# Minibinder edits against an MBL fold metallo-hydrolase

The target is an MBL fold metallo-hydrolase from Gammaproteobacteria.

Target sequence: MTHSLSIDVFNPGPASIFPVSSVLISGEREAVLIDAQFQRNDAEALVEKIKAGGRKLTTIYISHSDPDYYFGLDTLHTAFPEAKIIASAPTVAAIEATKEIKLAYWGPQLKDNVPKAILVPEVLDGDRFELEGHTLQIIGLDGATPARSLVWIDSLKAVVGGFLYKRINMCGLRTQQH

Starting binder: MEYELVSPKQVIPLKNGGSVTLPSFKSKKSLESKNHYLVEIDDEKQTLTIYDYVDGKPKFLKEFNLNQ

Modelled complex:
């Protein structure tokens, strides 16, 4: 039996170099985090948000191979060592190929906020995983940019991802705007 | 422009009494990229369609039913 999920969005503060949302999806007892932030201080604030929610963090999913999505994994893993850290195979491959170059480039710019270690996610088999019986489905693996993905959560009718444009077909709304 | 970047968490009400949630924050990199995703919500058909937006052109990826 499933209970309704909730969604909380974490946005880093104005001092962030490349702000990216992280999304905490919470069930009754467990939670899933999508994306782990860039700077260590932002990841530390995210840890506090997750603790305040009071659920067991079971999974961290990394949606994009750029370091602004995964450098914070070291901080998250230190706080939540039992959480499984996963990403799509293309995302993992891209992280492995670029992590050292990205750290060398960004490390001096991050100063005290550089991660203490670079963690690489494990490969998610398939295109989905679960939170308390709810499916989180990965979209974009067969697309033009497979190292970045969206997450569809059918029970919430929610699309998680920072690379979206939206269009709403509003035939009734266009008529009303006359 | 018929498309707009997703802003901080949006809840879009539907005619069927439900809603679609877009809880993503746009990143600076997304604004500079020619490749991103497009979400189209059709409230008449009750569908959500995801496209690759590649070099100014959307290419269909997936469609979901919004009916309960």

Every structure and every gain, loss or tie described here is computed, not measured.

## Asp52Tyr/Leu66Tyr

Asp52Tyr/Leu66Tyr is predicted to be strongly deleterious. Originally, binder Asp52 lies against target Gly143 and hydrogen-bonds to the Ala144 backbone, while binder Leu66 touches target Lys157. The mutant cannot be placed reliably, so contacts cannot say which tyrosine is responsible. The starting binder remains the working design.

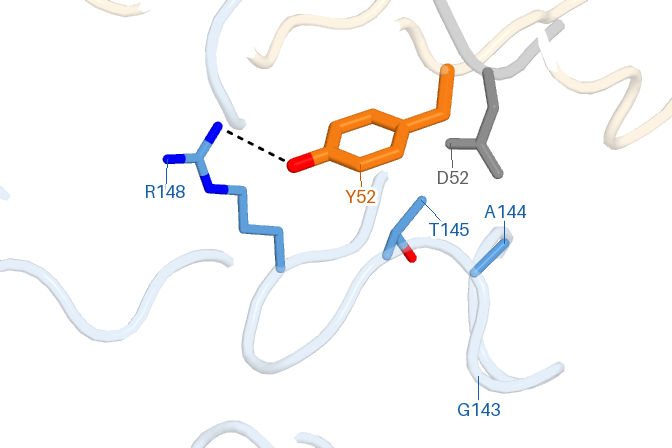
Asp52Tyr near target Gly143, Ala144 and Arg148, with the old side chain gray, the new one orange and target residues blue. Dashes in these pictures mark polar contacts in a single prediction; a bond that most other predictions lack is treated as absent in the text.

## Leu5Pro/Pro8Glu

With Leu5Pro/Pro8Glu, predicted affinity rises. In the binder's N-terminal loop, Pro5 keeps leucine's contact with target Tyr165, while Glu8 makes no lasting contact where proline grazed target Asn11. Moving the proline may favor the bound loop shape, but the contacts offer no clear explanation. Both edits enter the working design.

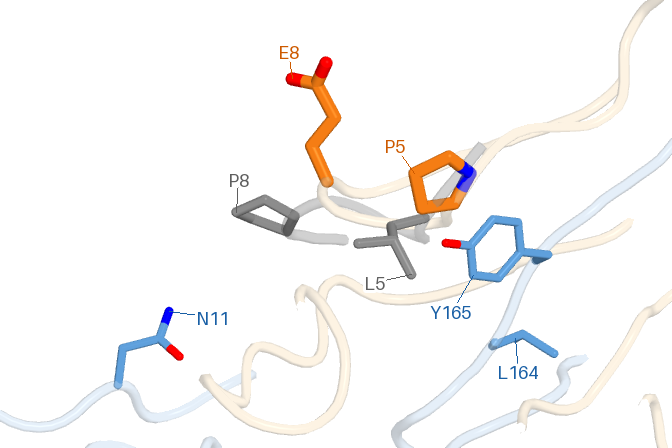
Leu5Pro/Pro8Glu beside target Asn11, Leu164 and Tyr165.

## Pro23Val/Phe25Gln

Pro23Val/Phe25Gln is predicted to stabilize the complex. Unlike proline, binder Val23 has a backbone NH, and it pairs with target Val159 and Gly161 while keeping contact with Ile7 and Val160. In the following loop, Gln25 trades phenylalanine's broad packing for hydrogen bonds to target Ser21, Asp35 and Gly162. Better strand pairing or the new polar bonds could explain the gain, and both edits are kept.

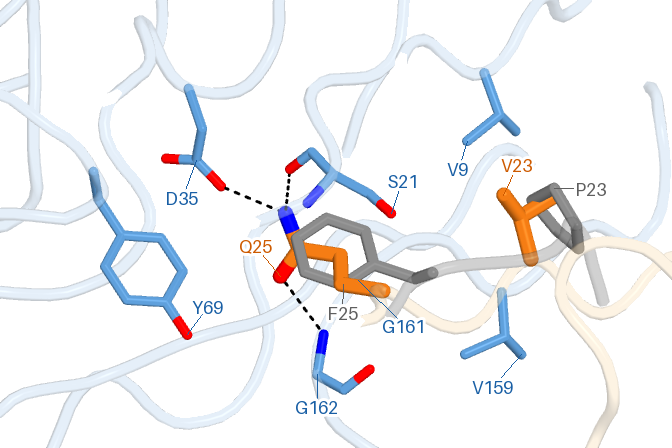
Pro23Val/Phe25Gln with target Ser21, Asp35, Val159, Gly161 and Gly162.

## Ser30Glu/Phe64Tyr

Ser30Glu/Phe64Tyr is predicted to be neutral. Glu30, in the binder's helix, reaches target Phe163, which serine did not steadily touch. Tyr64 stays against target Trp152 and hydrogen-bonds to Gln137 but loses Ile139, possibly an even trade. Neither edit is kept.

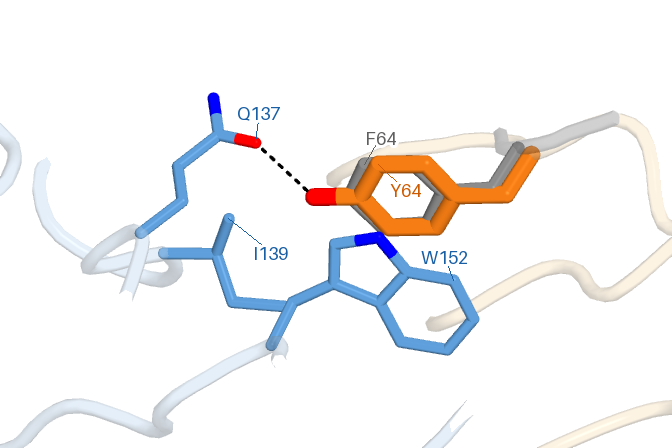
Phe64Tyr beside target Gln137, Ile139 and Trp152.

## Val6Ile/Tyr37Asp

The Val6Ile/Tyr37Asp mutant scores below the working design. Binder Ile6 reproduces valine's contacts. On the binder's third strand, Asp37 forms a salt bridge with target Arg148 but gives up tyrosine's packing against Gly162 and Leu164 and its bond to the Ser149 backbone. A charge pair seems a poor substitute for the ring, and the mutant is dropped.

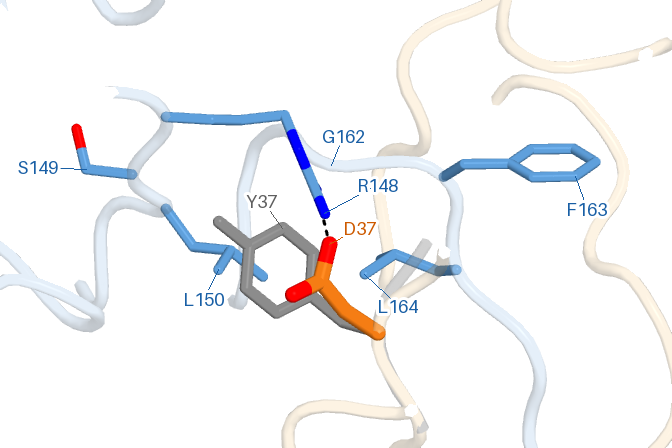
Tyr37Asp among target Arg148, Ser149, Leu150, Gly162 and Leu164.

## Tyr3Trp/Ile50Ala

Tyr3Trp/Ile50Ala leaves predicted affinity about the same. Binder Trp3 covers target Tyr165, Lys166 and Arg167, as tyrosine did. Ala50 loses isoleucine's contact with target Val159 and only grazes Leu150. Either that packing matters little or other changes offset its loss. The working design is unchanged.

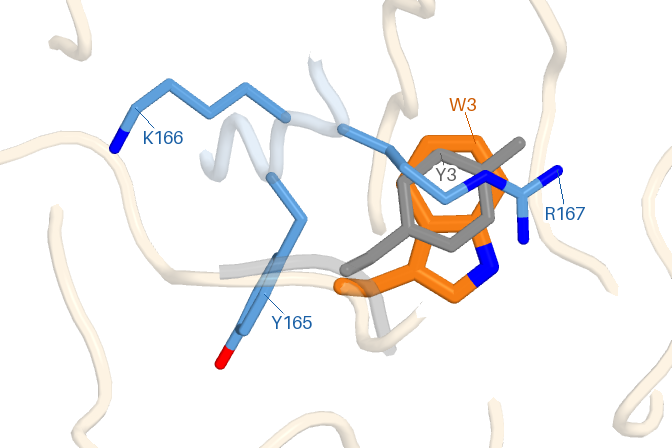
Tyr3Trp against target Tyr165, Lys166 and Arg167.

## Gln25Thr/His36Lys

For Gln25Thr/His36Lys, the predicted effect is positive. Binder Thr25 loses the bond to target Asp35 but still bonds to the Ser21 and Gly162 backbones, and now touches Phe163. Lys36 leaves target Phe163, stays against Tyr165 and bonds through its backbone to Arg148. Binder Leu31 and Glu32 gain contacts with target Phe18 and Phe163, respectively, suggesting a better-seated helix. Both edits are carried forward.

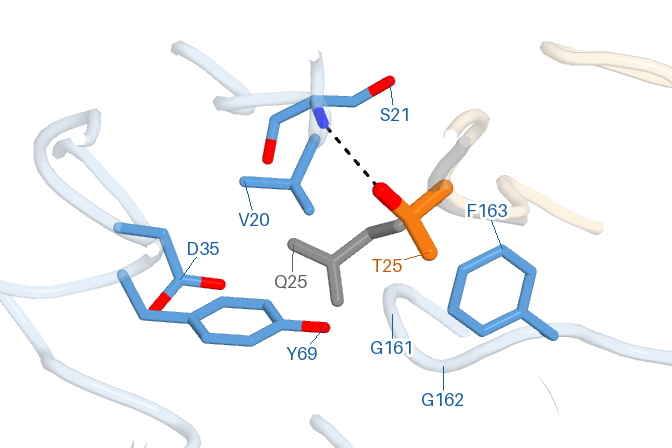
Gln25Thr near target Ser21, Asp35, Gly162 and Phe163.

## Thr25Ala/Ile41Val

Predicted affinity falls with Thr25Ala/Ile41Val. Binder Ala25 makes backbone bonds to target Ser21 and Gly162, but has no hydroxyl to offer and loses Phe163. Val41 preserves the strand pairing with target Arg167 and Asn169. The visible change points toward position 25, although neither edit is tested alone. Both are discarded.

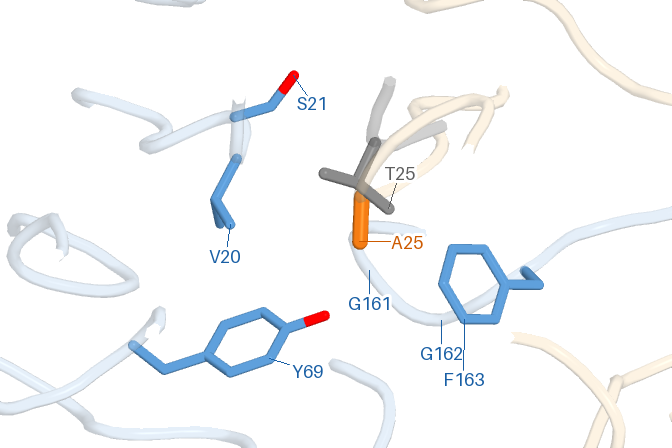
Thr25Ala near target Ser21, Tyr69, Gly162 and Phe163.

## Lys15Val/Asp42Tyr

Lys15Val/Asp42Tyr is predicted to destabilize the complex and is not kept. Binder loop position 15 has no lasting target contact with either side chain, and Tyr42 touches target Asn169 as aspartate did. These contacts do not explain the decline, though binder Val23 also loses its packing against target Ile7 and Val23.

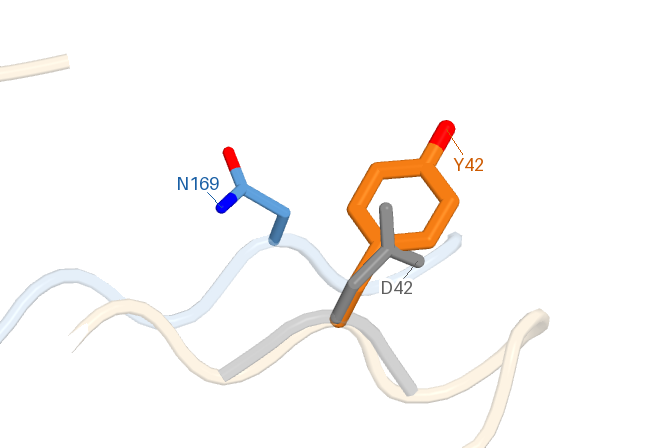
Asp42Tyr beside target Asn169.

## Glu4Arg/Leu38Glu

The predicted effect of Glu4Arg/Leu38Glu is negative. Binder Glu4 held target Lys166 through a salt bridge and backbone pairing; Arg4 loses both and rests against Tyr165. Glu38, replacing a leucine that barely reached the target, forms its own bridge to Lys166. However, the binder shifts and its Tyr3 and Pro5 leave target Tyr165, so relocating the acid apparently fails to anchor the N-terminal loop. The working design stands.

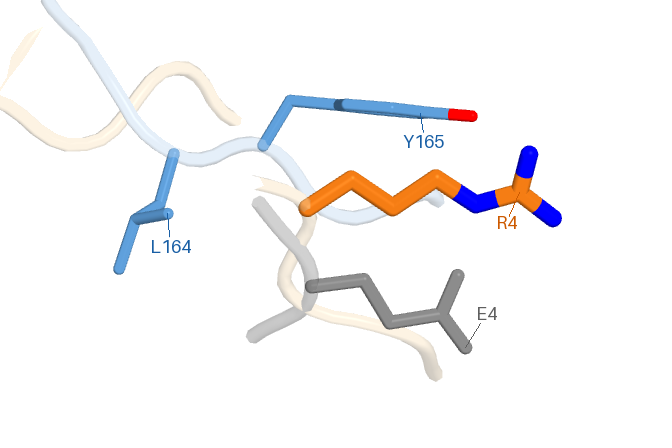
Glu4Arg near target Leu164 and Tyr165, with the old binder laid onto the new pose.

## Ser7Gly/Lys36His

Ser7Gly/Lys36His is predicted to be deleterious. Binder position 7 has no persistent target contact before or after. Restoring His36 recovers contact with target Phe163 but loses the backbone bond to Arg148. This fits a preference for Lys36, although glycine could also loosen the N-terminal loop. Neither edit is adopted.

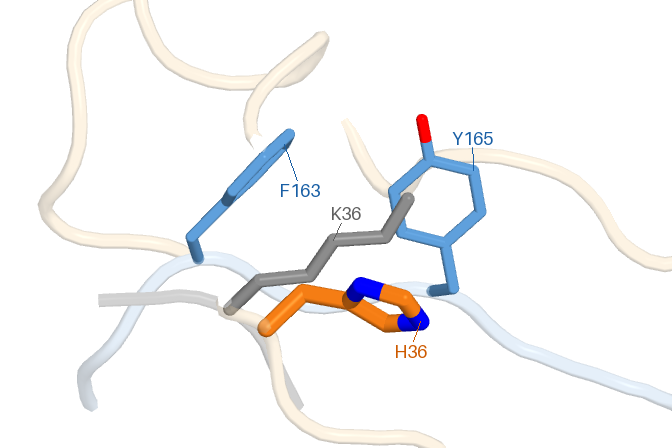
Lys36His beside target Phe163 and Tyr165.

## Ile41Phe/Val54Ala

Ile41Phe/Val54Ala lowers predicted affinity and is set aside. Binder Phe41 only brushes target Arg167 and Asn169, where isoleucine made backbone hydrogen bonds, perhaps because the ring pushes the strands apart. Ala54 also loses valine's contact with target Ala144, so either edit could contribute.

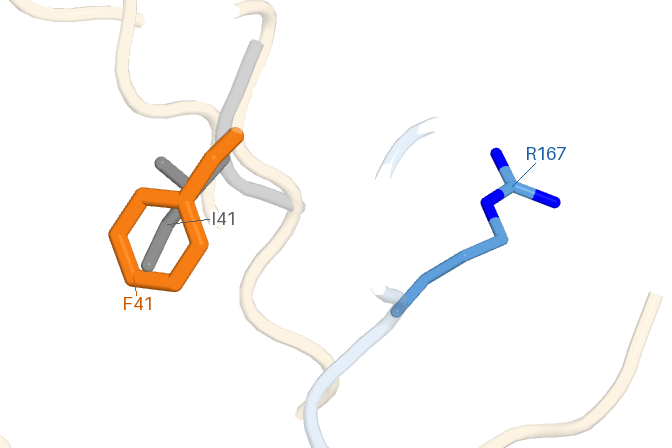
Ile41Phe beside target Arg167.

## Tyr37His/Phe64Tyr

Tyr37His/Phe64Tyr scores below the working design and is dropped. Binder His37 keeps the strand pairing and the contact with target Leu150, but loses tyrosine's hydrogen bonds to Arg148 and Ser149. Tyr64 retains phenylalanine's contacts and was part of a neutral pair earlier, making the shorter side chain at 37 the likelier cause.

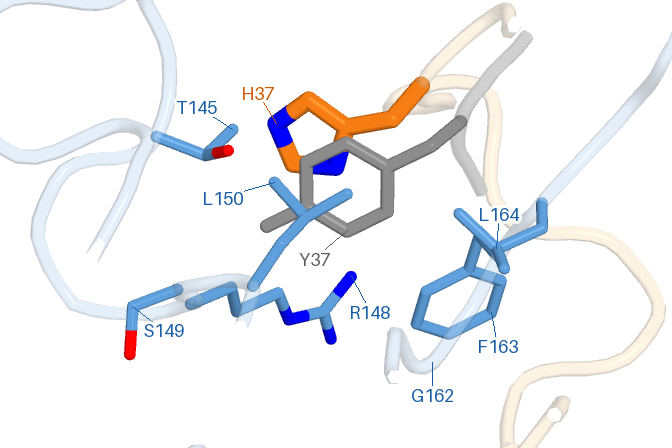
Tyr37His among target Arg148, Ser149, Leu150 and Gly162.

## Glu2Tyr/Glu4Tyr

Glu2Tyr/Glu4Tyr is predicted to destabilize the complex. Binder position 2 only skims target Arg167 either way. Tyr4 keeps the backbone pairing with target Lys166 but cannot form the salt bridge, again suggesting that an acid is useful here. Both glutamates stay.

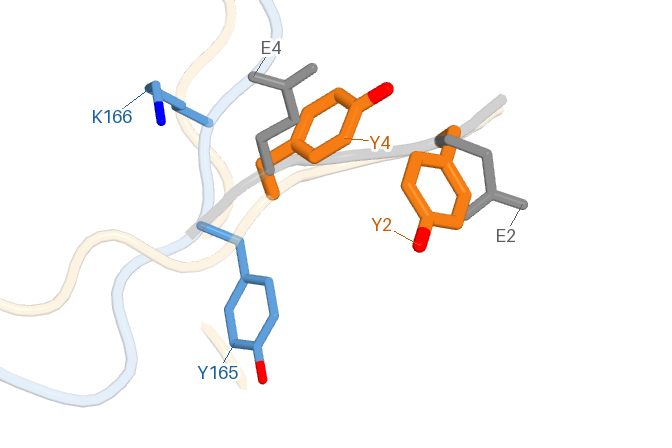
Glu2Tyr/Glu4Tyr near target Tyr165 and Lys166.

## Tyr37Pro/Leu38Ile

With Tyr37Pro/Leu38Ile, the predicted effect is negative. Binder Pro37 touches target Leu150 and Leu164 but, lacking a backbone NH, loses the pairing with Phe163. The bonds to target Arg148 and Ser149 also disappear. Ile38, like leucine, hardly meets the target, so proline is the more plausible cause. The mutant is discarded.

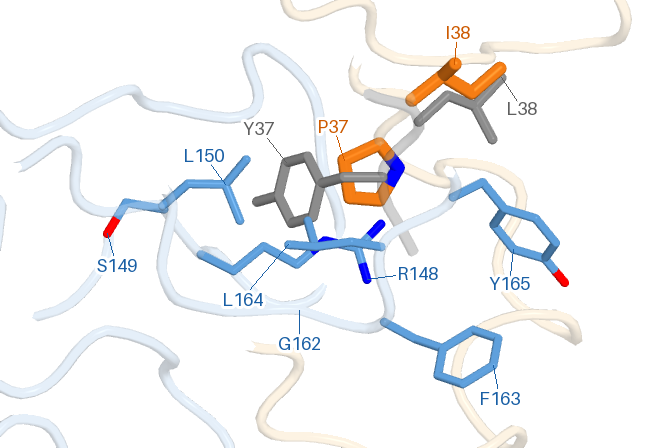
Tyr37Pro/Leu38Ile near target Arg148, Leu150, Phe163, Leu164 and Tyr165.

## Lys28Tyr/Tyr37Phe

Predicted affinity drops for Lys28Tyr/Tyr37Phe, and neither edit is kept. Binder Phe37 retains the strand pairing and packing against target Arg148 and Leu150, but without a hydroxyl it bonds to neither Arg148 nor Ser149. Tyr28 loses lysine's hydrogen bond to the target Ile17 backbone. Either polar loss could matter.

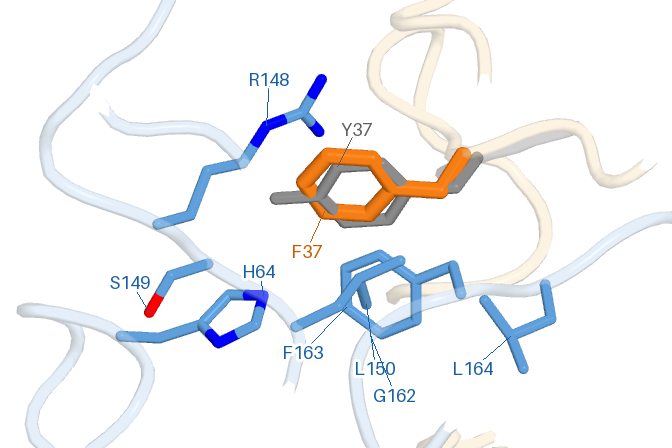
Tyr37Phe among target Arg148, Ser149, Leu150 and Gly162.

## Thr21Ala/Leu38Gln

Thr21Ala/Leu38Gln is predicted to be deleterious and is not adopted. Binder Ala21 preserves threonine's pairing with target Lys157 and Val159, and Gln38, like leucine, only grazes target Tyr165. These contacts leave the result unexplained. Alanine's lower strand propensity may contribute, and nearby binder Ser24 loses its hold on target Leu164.

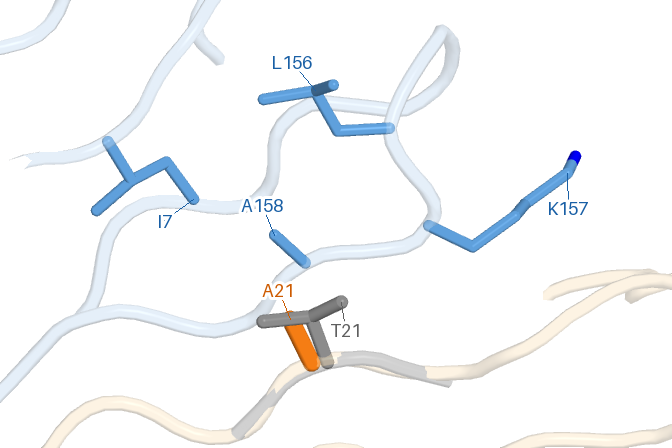
Thr21Ala beside target Ile7, Lys157 and Ala158.

## The resulting design

The best design carries Leu5Pro/Pro8Glu/Pro23Val/Phe25Thr/His36Lys. It scores far above the starting binder, and its interface is predicted with confidence.

Final binder: MEYEPVSEKQVIPLKNGGSVTLVSTKSKKSLESKNKYLVEIDDEKQTLTIYDYVDGKPKFLKEFNLNQ

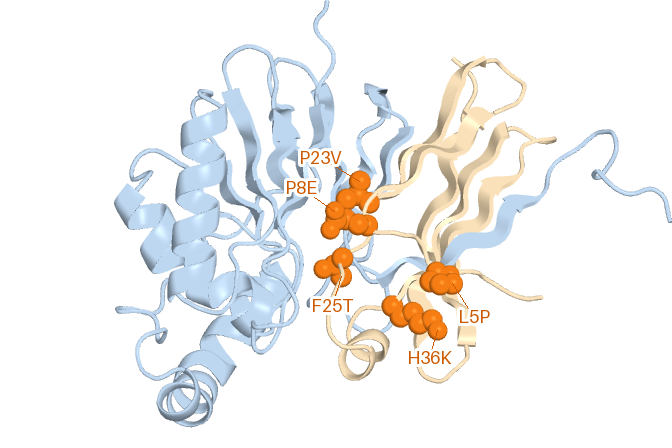
The whole final complex, with the target pale blue, the binder pale orange and side chains that differ from the start as orange spheres.

## What this target wants from a binder

The predictions favor backbone pairing along target residues 157–169, supplied chiefly by binder positions 21 and 23 and by 37, 39 and 41. Strand-forming side chains suit these sites, including Thr21, Val23 against target Ile7 and Val160, and Ile41. Proline at 23 or 37 and a bulky ring at 41 accompany poorer pairing.

Tyrosine is favored at binder position 37, where its ring meets target Arg148 and Leu150 and its hydroxyl can form hydrogen bonds. Mutants carrying aspartate, histidine, proline or phenylalanine there all score lower. The predictions also favor an acid at binder position 4 for target Lys166, a small polar threonine at 25 near target Ser21 and Gly162, and lysine at 36. Binder positions 3 and 64 appear to tolerate aromatic swaps, whereas tyrosines at 52 and 66 together are best avoided. Because every mutant carries two edits, these single-position preferences remain inferences.